# Side-chain replacements in a nanobody against a Rhizobium DUF1284 protein

This site asks a binder to cover oily and aromatic side chains while accommodating the charged groups and loop backbone beside them. Burying the first is generally favorable, but burying the second costs energy unless new partners take the place of water. The target is a DUF1284 domain-containing protein from Rhizobium, possibly a single domain of it, and the binder is a nanobody.

Target sequence: MVPVRLRGHHFLCVLTYRGYGYTEPFVENMTRLVGEIEAGRPVILCKGPDDICGGFTQHCRTVSDHDCGQPHTREMDQTAVEAINALVPVQSGEPFVMDAAMIAALRSGFADNSIRKACLRCSWSDFCTQIAREEYADVKLFET

Starting nanobody: EVQLVESGGGLVQAGGSLRLSCVASGIIEKYDMLAWYRQPPGNERDWVATIAGDNTLYADSVKGRFTVSRDNAKNTLYLQMNSLEPEDTATYYCWDYRRNIWGQGTLVTVSS

Predicted complex (target, then binder):
Amino acid sequence: MVPVRLRGHHFLCVLTYRGYGYTEPFVENMTRLVGEIEAGRPVILCKGPDDICGGFTQHCRTVSDHDCGQPHTREMDQTAVEAINALVPVQSGEPFVMDAAMIAALRSGFADNSIRKACLRCSWSDFCTQIAREEYADVKLFET
Amino acid sequence: EVQLVESGGGLVQAGGSLRLSCVASGIIEKYDMLAWYRQPPGNERDWVATIAGDNTLYADSVKGRFTVSRDNAKNTLYLQMNSLEPEDTATYYCWDYRRNIWGQGTLVTVSS
Repeated sequence: MVPVRLRGHHFLCVLTYRGYGYTEPFVENMTRLVGEIEAGRPVILCKGPDDICGGFTQHCRTVSDHDCGQPHTREMDQTAVEAINALVPVQSGEPFVMDAAMIAALRSGFADNSIRKACLRCSWSDFCTQIAREEYADVKLFET
Repeated sequence: EVQLVESGGGLVQAGGSLRLSCVASGIIEKYDMLAWYRQPPGNERDWVATIAGDNTLYADSVKGRFTVSRDNAKNTLYLQMNSLEPEDTATYYCWDYRRNIWGQGTLVTVSS
């Protein structure tokens, strides 16, 4: 089974995903990928643009200020990996399944801000914080 | 170049209501994320509410009193503010997540 490629900071983004994003193609792609992760499709850490980034089209890039290849985005990835490596086996270089227990552990650290240093550079930070304060109501990945 | 223009601010008594508008000069797509922020006098800009697709989220301080909505045909974001308190006094800004652009703001003053 081909794993879902996730860059470092996207391991945090999937925790609060409620079916929103930059464009309709982005939302369709991310919703599909999150559903596959929940169903047991393995993930693997990647550097640079990942499968979530693959939801951007030429149109999305011409109407959006977002660029997955920017150096600060790679810095966000490194910061995120350093924060989560004790909770998930991202540094092994091998695919792994993100199960409900792993997601719950990540969400606990997200809610108390212990793993969110990467989010300090994210314009979505306030939105994601409020989702965590609402105890992840209506999220698309392992809603509990 | 897309611009956001807020309007609807003014002076209102505590307990009153006000509806703010934010008109975009470009197309607002179905899944666009748009937000309201506010900056109280002498303070930092605070997040108020976000609308993203079918999702709405509110800061705890405004939950139950404020409603964010939009009319995509008019490229307009709205903030309905009810049960206003003096602490709601601020310049209110709209913000477009994907374009990373802010409006110029509209002042709301709530008198006791």

Nothing here is measured in a laboratory: every structure and every effect is a computed prediction. Residues are numbered sequentially along each chain, not by an antibody scheme.

The starting nanobody rests its CDR2 and neighboring framework against the target helix bearing Asp126, Phe127 and Gln130. CDR1 reaches the target's Thr23, Glu24 and Val27, while CDR3 meets Tyr22, Trp124 and the stretch around Val63. Each round is compared with the incumbent, the best design so far.

## Round 1: D32K

Predicted binding is stronger with D32K, which enters the incumbent. The binder's Asp32, in CDR1, only grazes the target's Tyr22, and lysine finds no lasting partner, so direct contacts do not explain the gain. The charge reversal may suit a site containing several acidic residues.

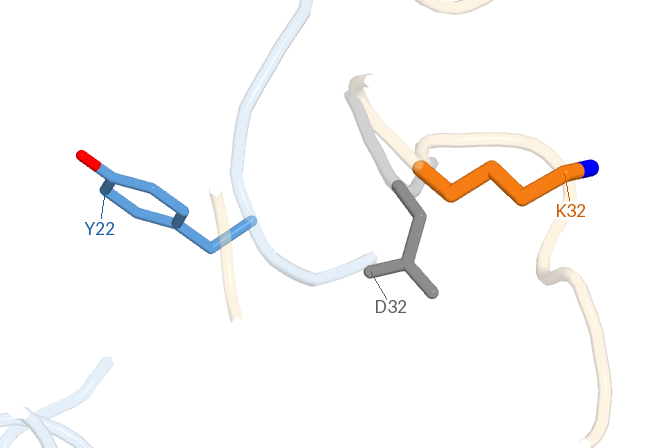
D32K beside the target's Tyr22, with the old side chain in gray, the new one in orange and target residues in blue. Dashes in these pictures mark polar contacts in a single prediction; the text counts only contacts that most of the models share.

## Round 2: Y31H

Y31H is predicted to be very harmful and is dropped. Tyr31, in CDR1, lies against the target's Thr23, Glu24 and Val27, whereas the histidine variant cannot be placed with confidence. A smaller, more polar ring probably covers this partly oily patch less well.

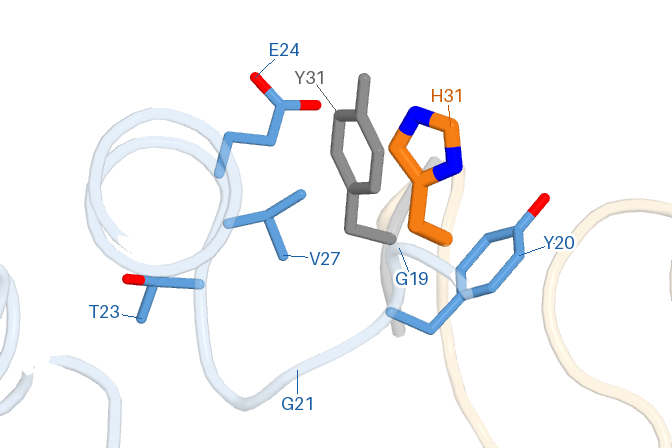
Y31H with the target's Thr23, Glu24 and Val27.

## Round 3: R99Y

Computed binding goes down sharply with R99Y, and the incumbent stands. Arg99, in CDR3, has no persistent contact to lose, and the variant yields no reliable pose. The contacts leave this result unexplained.

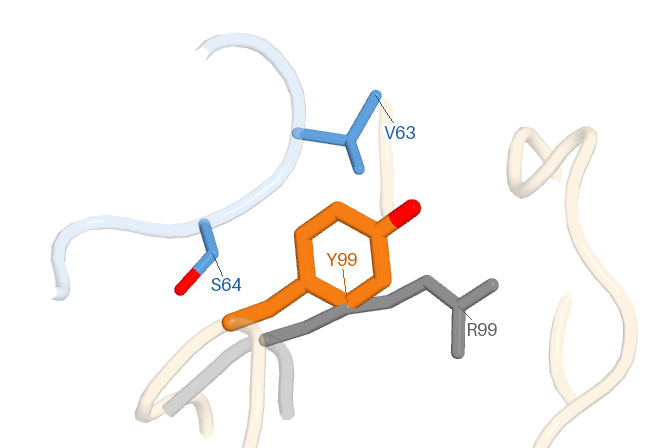
R99Y near the target's Val63 and Ser64.

## Round 4: Y97F

The predicted effect of Y97F is strongly negative, so Tyr97 stays. This CDR3 residue leans on the target's Ser123 and Trp124; with phenylalanine, the binder's position becomes uncertain. Only a hydroxyl is removed, which suggests that the group matters, although no hydrogen bond to the target is seen to account for it.

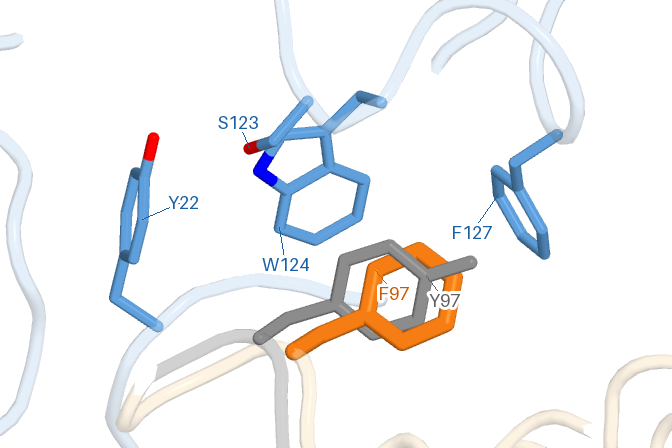
Y97F among the target's Tyr22, Ser123, Trp124 and Phe127.

## Round 5: L57R

L57R is predicted to destabilize the complex greatly and is not kept. Leu57, in CDR2, nestles against the target's Phe127, Gln130 and Ile131, while arginine gives no trustworthy pose. A long, charged side chain is plausibly a poor match for this largely hydrophobic helix face.

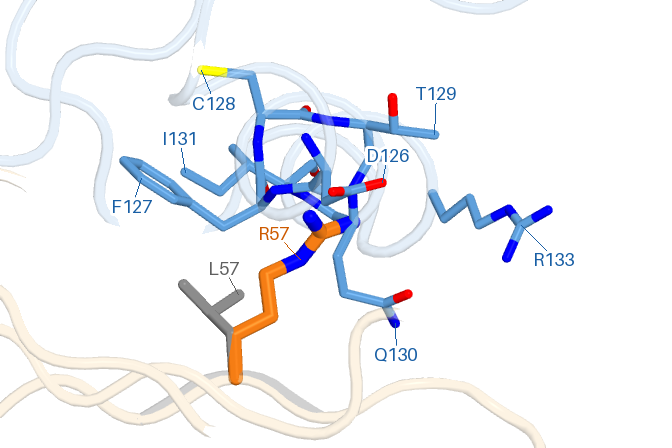
L57R, overlaid on the earlier design's pose, near the target's Phe127, Gln130 and Ile131.

## Round 6: R98N+R99Y

With R98N+R99Y, predicted binding is much stronger, and both CDR3 replacements join the incumbent. Beforehand, Arg98 rests on the target's Tyr22 and Arg99 has no stable partner. Asn98 keeps the Tyr22 contact, touches Ser64 and hydrogen-bonds to the backbone of Tyr22 and Val63, while its own backbone bonds to Ser64 and the Asp65 backbone. Tyr99 lies along the target's Val63, Ser64 and Asp65, hydrogen-bonding to the backbone of the first two.

A short amide suits exposed backbone because it can both donate and accept hydrogen bonds at close range. Since R99Y alone is predicted to be harmful, tyrosine seems to depend on the change next door. R98N is never tested alone, so the credit belongs to the pair.

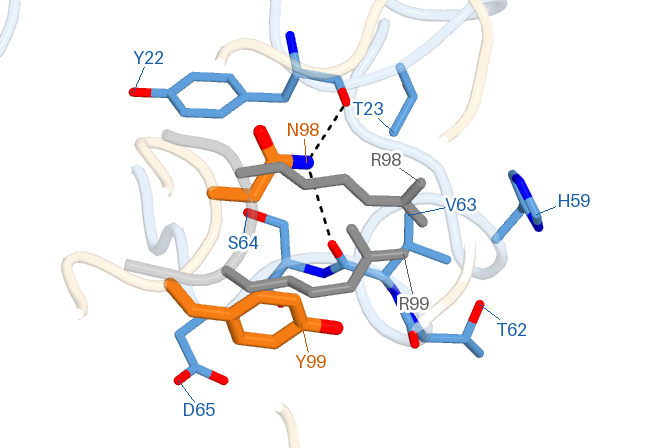
R98N+R99Y with the target's Tyr22, Val63, Ser64 and Asp65.

## Round 7: Y31T+Y58S

Computed binding goes down with Y31T+Y58S, and neither replacement is retained. Thr31 loses tyrosine's hold on the target's Thr23, Glu24 and Val27. In CDR2, the backbone hydrogen bond from Tyr58 to the target's Gln130 dwindles to a glancing contact with serine.

Elsewhere, the binder's Met33 leaves the target's Phe127, and its Asn55 loses hydrogen bonds to the target's Arg18. The smaller side chains may let the binder shift, but their effects cannot be separated.

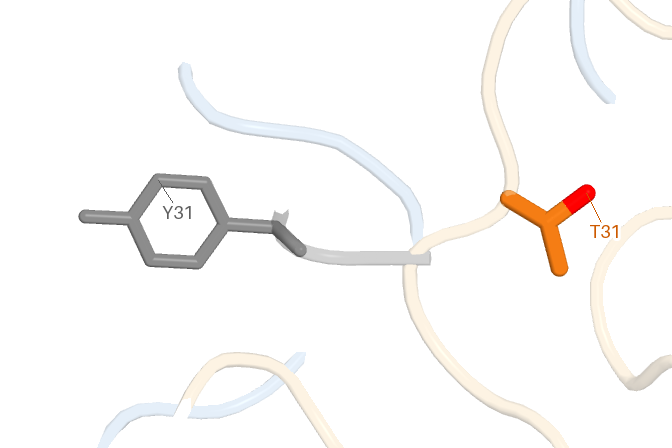
Y31T, with the old binder overlaid on the new pose and no target residue close enough to draw.

## Round 8: Y31H

On the current incumbent, Y31H makes predicted binding far weaker and is discarded. Histidine keeps no consistent contact where tyrosine covers the target's Thr23, Glu24 and Val27. The remodeled CDR3 apparently cannot compensate for losing this patch.

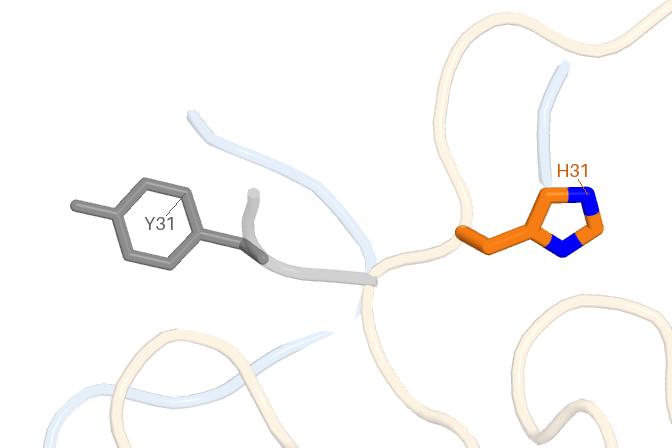
Y31H, with the old binder superposed on the new pose and no target residue within drawing range.

## Round 9: N55E

N55E has a negative predicted effect, leaving the incumbent unchanged. Asn55, in CDR2, sits against the target's Arg18 and hydrogen-bonds to both its side chain and backbone. Glutamate rests on Tyr20 instead and forms no salt bridge with the arginine. Its extra length and lack of a side-chain donor may spoil the fit despite the complementary charge.

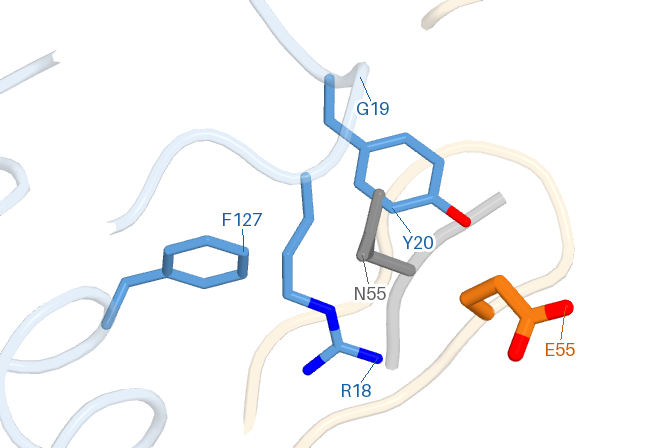
N55E near the target's Arg18 and Tyr20.

## Round 10: T50V+Y97W

T50V+Y97W is predicted to be severely harmful and is set aside. In the incumbent, Thr50 of CDR2 touches the target's Phe127, and Tyr97 touches Ser123 and Trp124; the variant has no dependable pose. Both replacements remove a hydroxyl and tryptophan adds bulk, but either could be responsible.

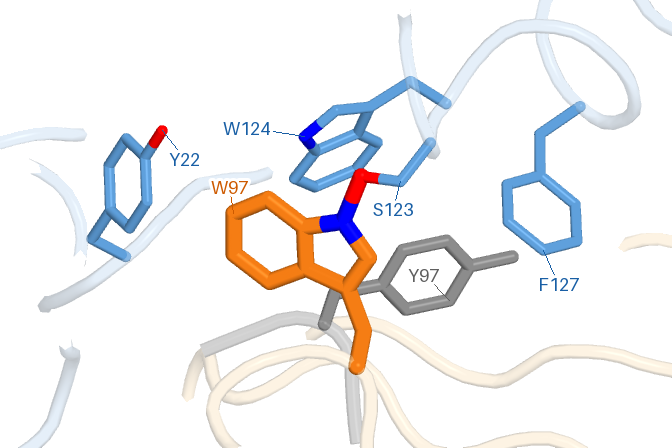
Y97W with the target's Tyr22, Ser123, Trp124 and Phe127.

## Round 11: N98Y

Predicted binding is much weaker with N98Y, so asparagine remains. Asn98 links the target's Tyr22 to the stretch from Val63 to Asp65 through hydrogen bonds, and with tyrosine no convincing pose emerges. The ring probably cannot fit where the compact amide reaches both segments.

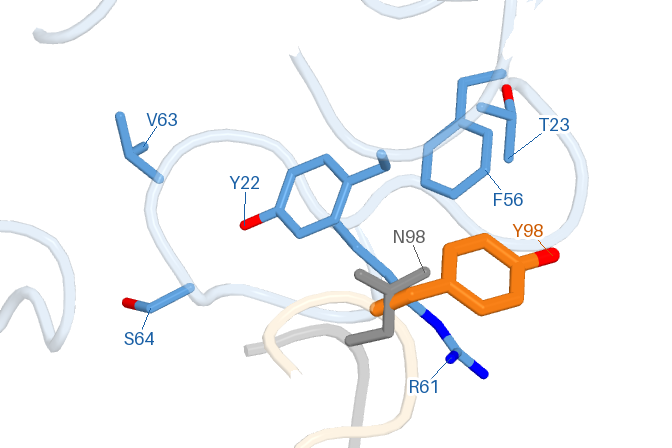
N98Y near the target's Tyr22, Val63 and Ser64.

## Round 12: T50M

Computed binding goes down steeply with T50M, which is not adopted. Methionine preserves threonine's contact with the target's Phe127 and also reaches Tyr20. However, the binder's Asn55 stops packing against Arg18, and its Asn98 against Tyr22. The longer side chain may act as a wedge, gaining one contact while loosening others.

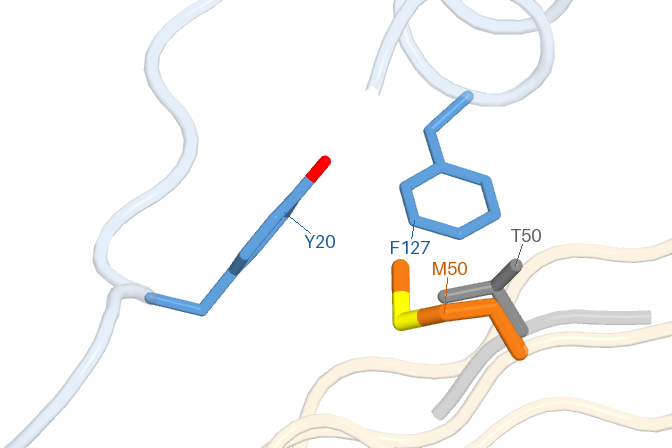
T50M beside the target's Tyr20 and Phe127.

## Round 13: Y31F

Y31F is predicted to destabilize the complex, and tyrosine is kept. Phenylalanine still covers the target's Glu24 and Val27 but loses Thr23. The predicted penalty is smaller than for histidine, suggesting that the six-membered ring does much of the work and the hydroxyl completes the fit.

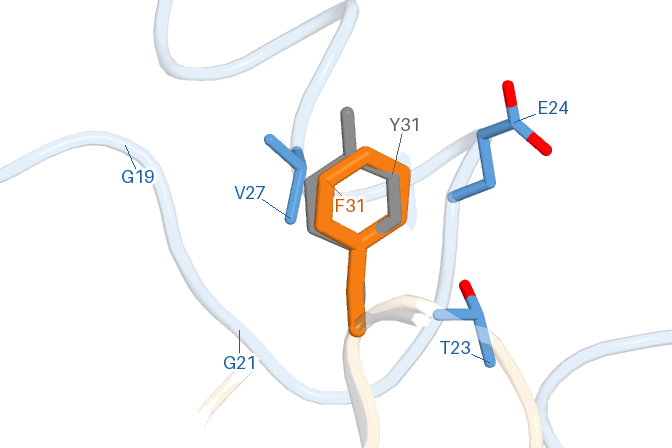
Y31F with the target's Thr23, Glu24 and Val27.

## Round 14: Y31W+L57V

For Y31W+L57V the predicted effect is heavily negative, and the incumbent holds. Of tyrosine's three target partners, Trp31 retains only Glu24. Val57 keeps Phe127 and Gln130 but no longer reaches Ile131. The binder also loses hydrogen bonds from Asn55 to Arg18 and from Asn98 to the Val63 backbone. One side chain may be too large and the other too short, though neither is tested alone.

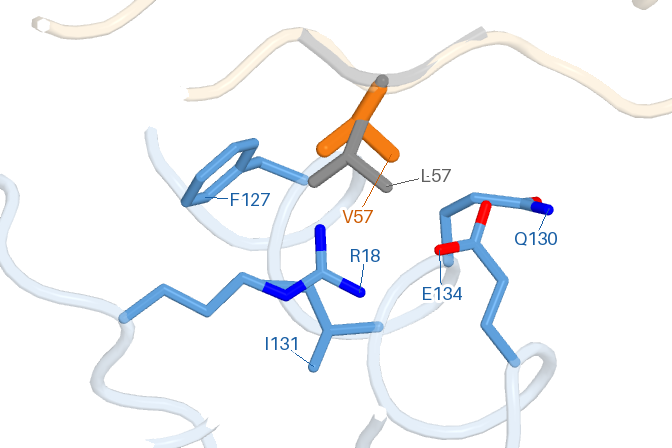
L57V near the target's Phe127, Gln130 and Ile131.

## Round 15: N100S

N100S is predicted to be helpful and is carried forward. Asn100, in CDR3, just brushes the target's Ser123, and serine has no regular contact. Elsewhere, the binder's Asn55 gains the target's Tyr20, while its Leu57 loses Gln130. These shifts do not clearly explain the gain, which may reflect a subtle change in loop shape.

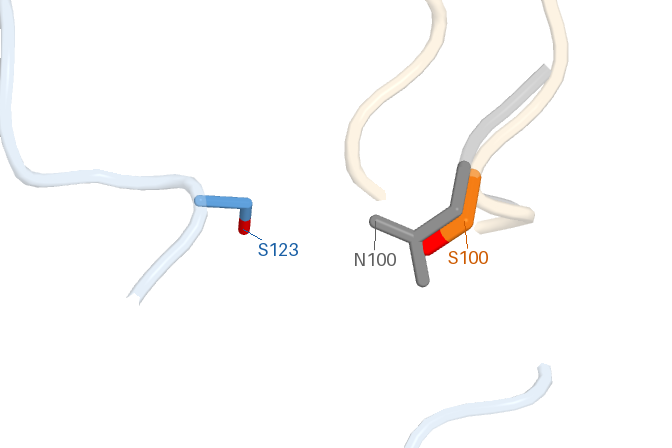
N100S near the target's Ser123.

## What this target wants from a binder

The best design carries D32K+R98N+R99Y+N100S. Its predicted binding is much stronger than that of the starting nanobody, and its interface is modelled with confidence.

Final nanobody: EVQLVESGGGLVQAGGSLRLSCVASGIIEKYKMLAWYRQPPGNERDWVATIAGDNTLYADSVKGRFTVSRDNAKNTLYLQMNSLEPEDTATYYCWDYNYSIWGQGTLVTVSS

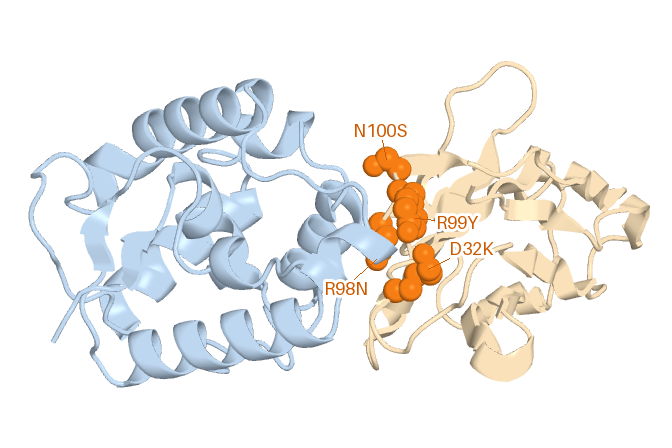
The final complex, with the target in pale blue, the binder in pale orange and side chains that differ from the start as orange spheres.

The predictions favor close-fitting cover for the target's Phe127, supplied by the binder's Met33, Trp47, Thr50, Leu57 and Tyr97. Binder position 50 appears to need a small side chain, and 57 a hydrophobic one long enough to reach Ile131. Tyrosine is preferred at 31, against Thr23, Glu24 and Val27, and at 97, against Ser123 and Trp124.

For the target's exposed backbone, the predictions favor neutral hydrogen-bonding groups: the binder's Asn55 at Arg18, and its paired Asn98 and Tyr99 at Tyr22 and the stretch from Thr62 to Asp65. Lys32 and Ser100 are favored without steady contacts of their own. In the framework, Tyr37 hydrogen-bonds to the target's Asp126, while Asp60 and Lys63 form salt bridges with Arg133 and Glu134, though no round tests these positions.

The changes predicted to be worth avoiding are extra bulk at binder positions 50 and 98, arginine at 57, glutamate at 55, loss of either tyrosine at 31 or 97, and tyrosine at 99 while arginine remains at 98.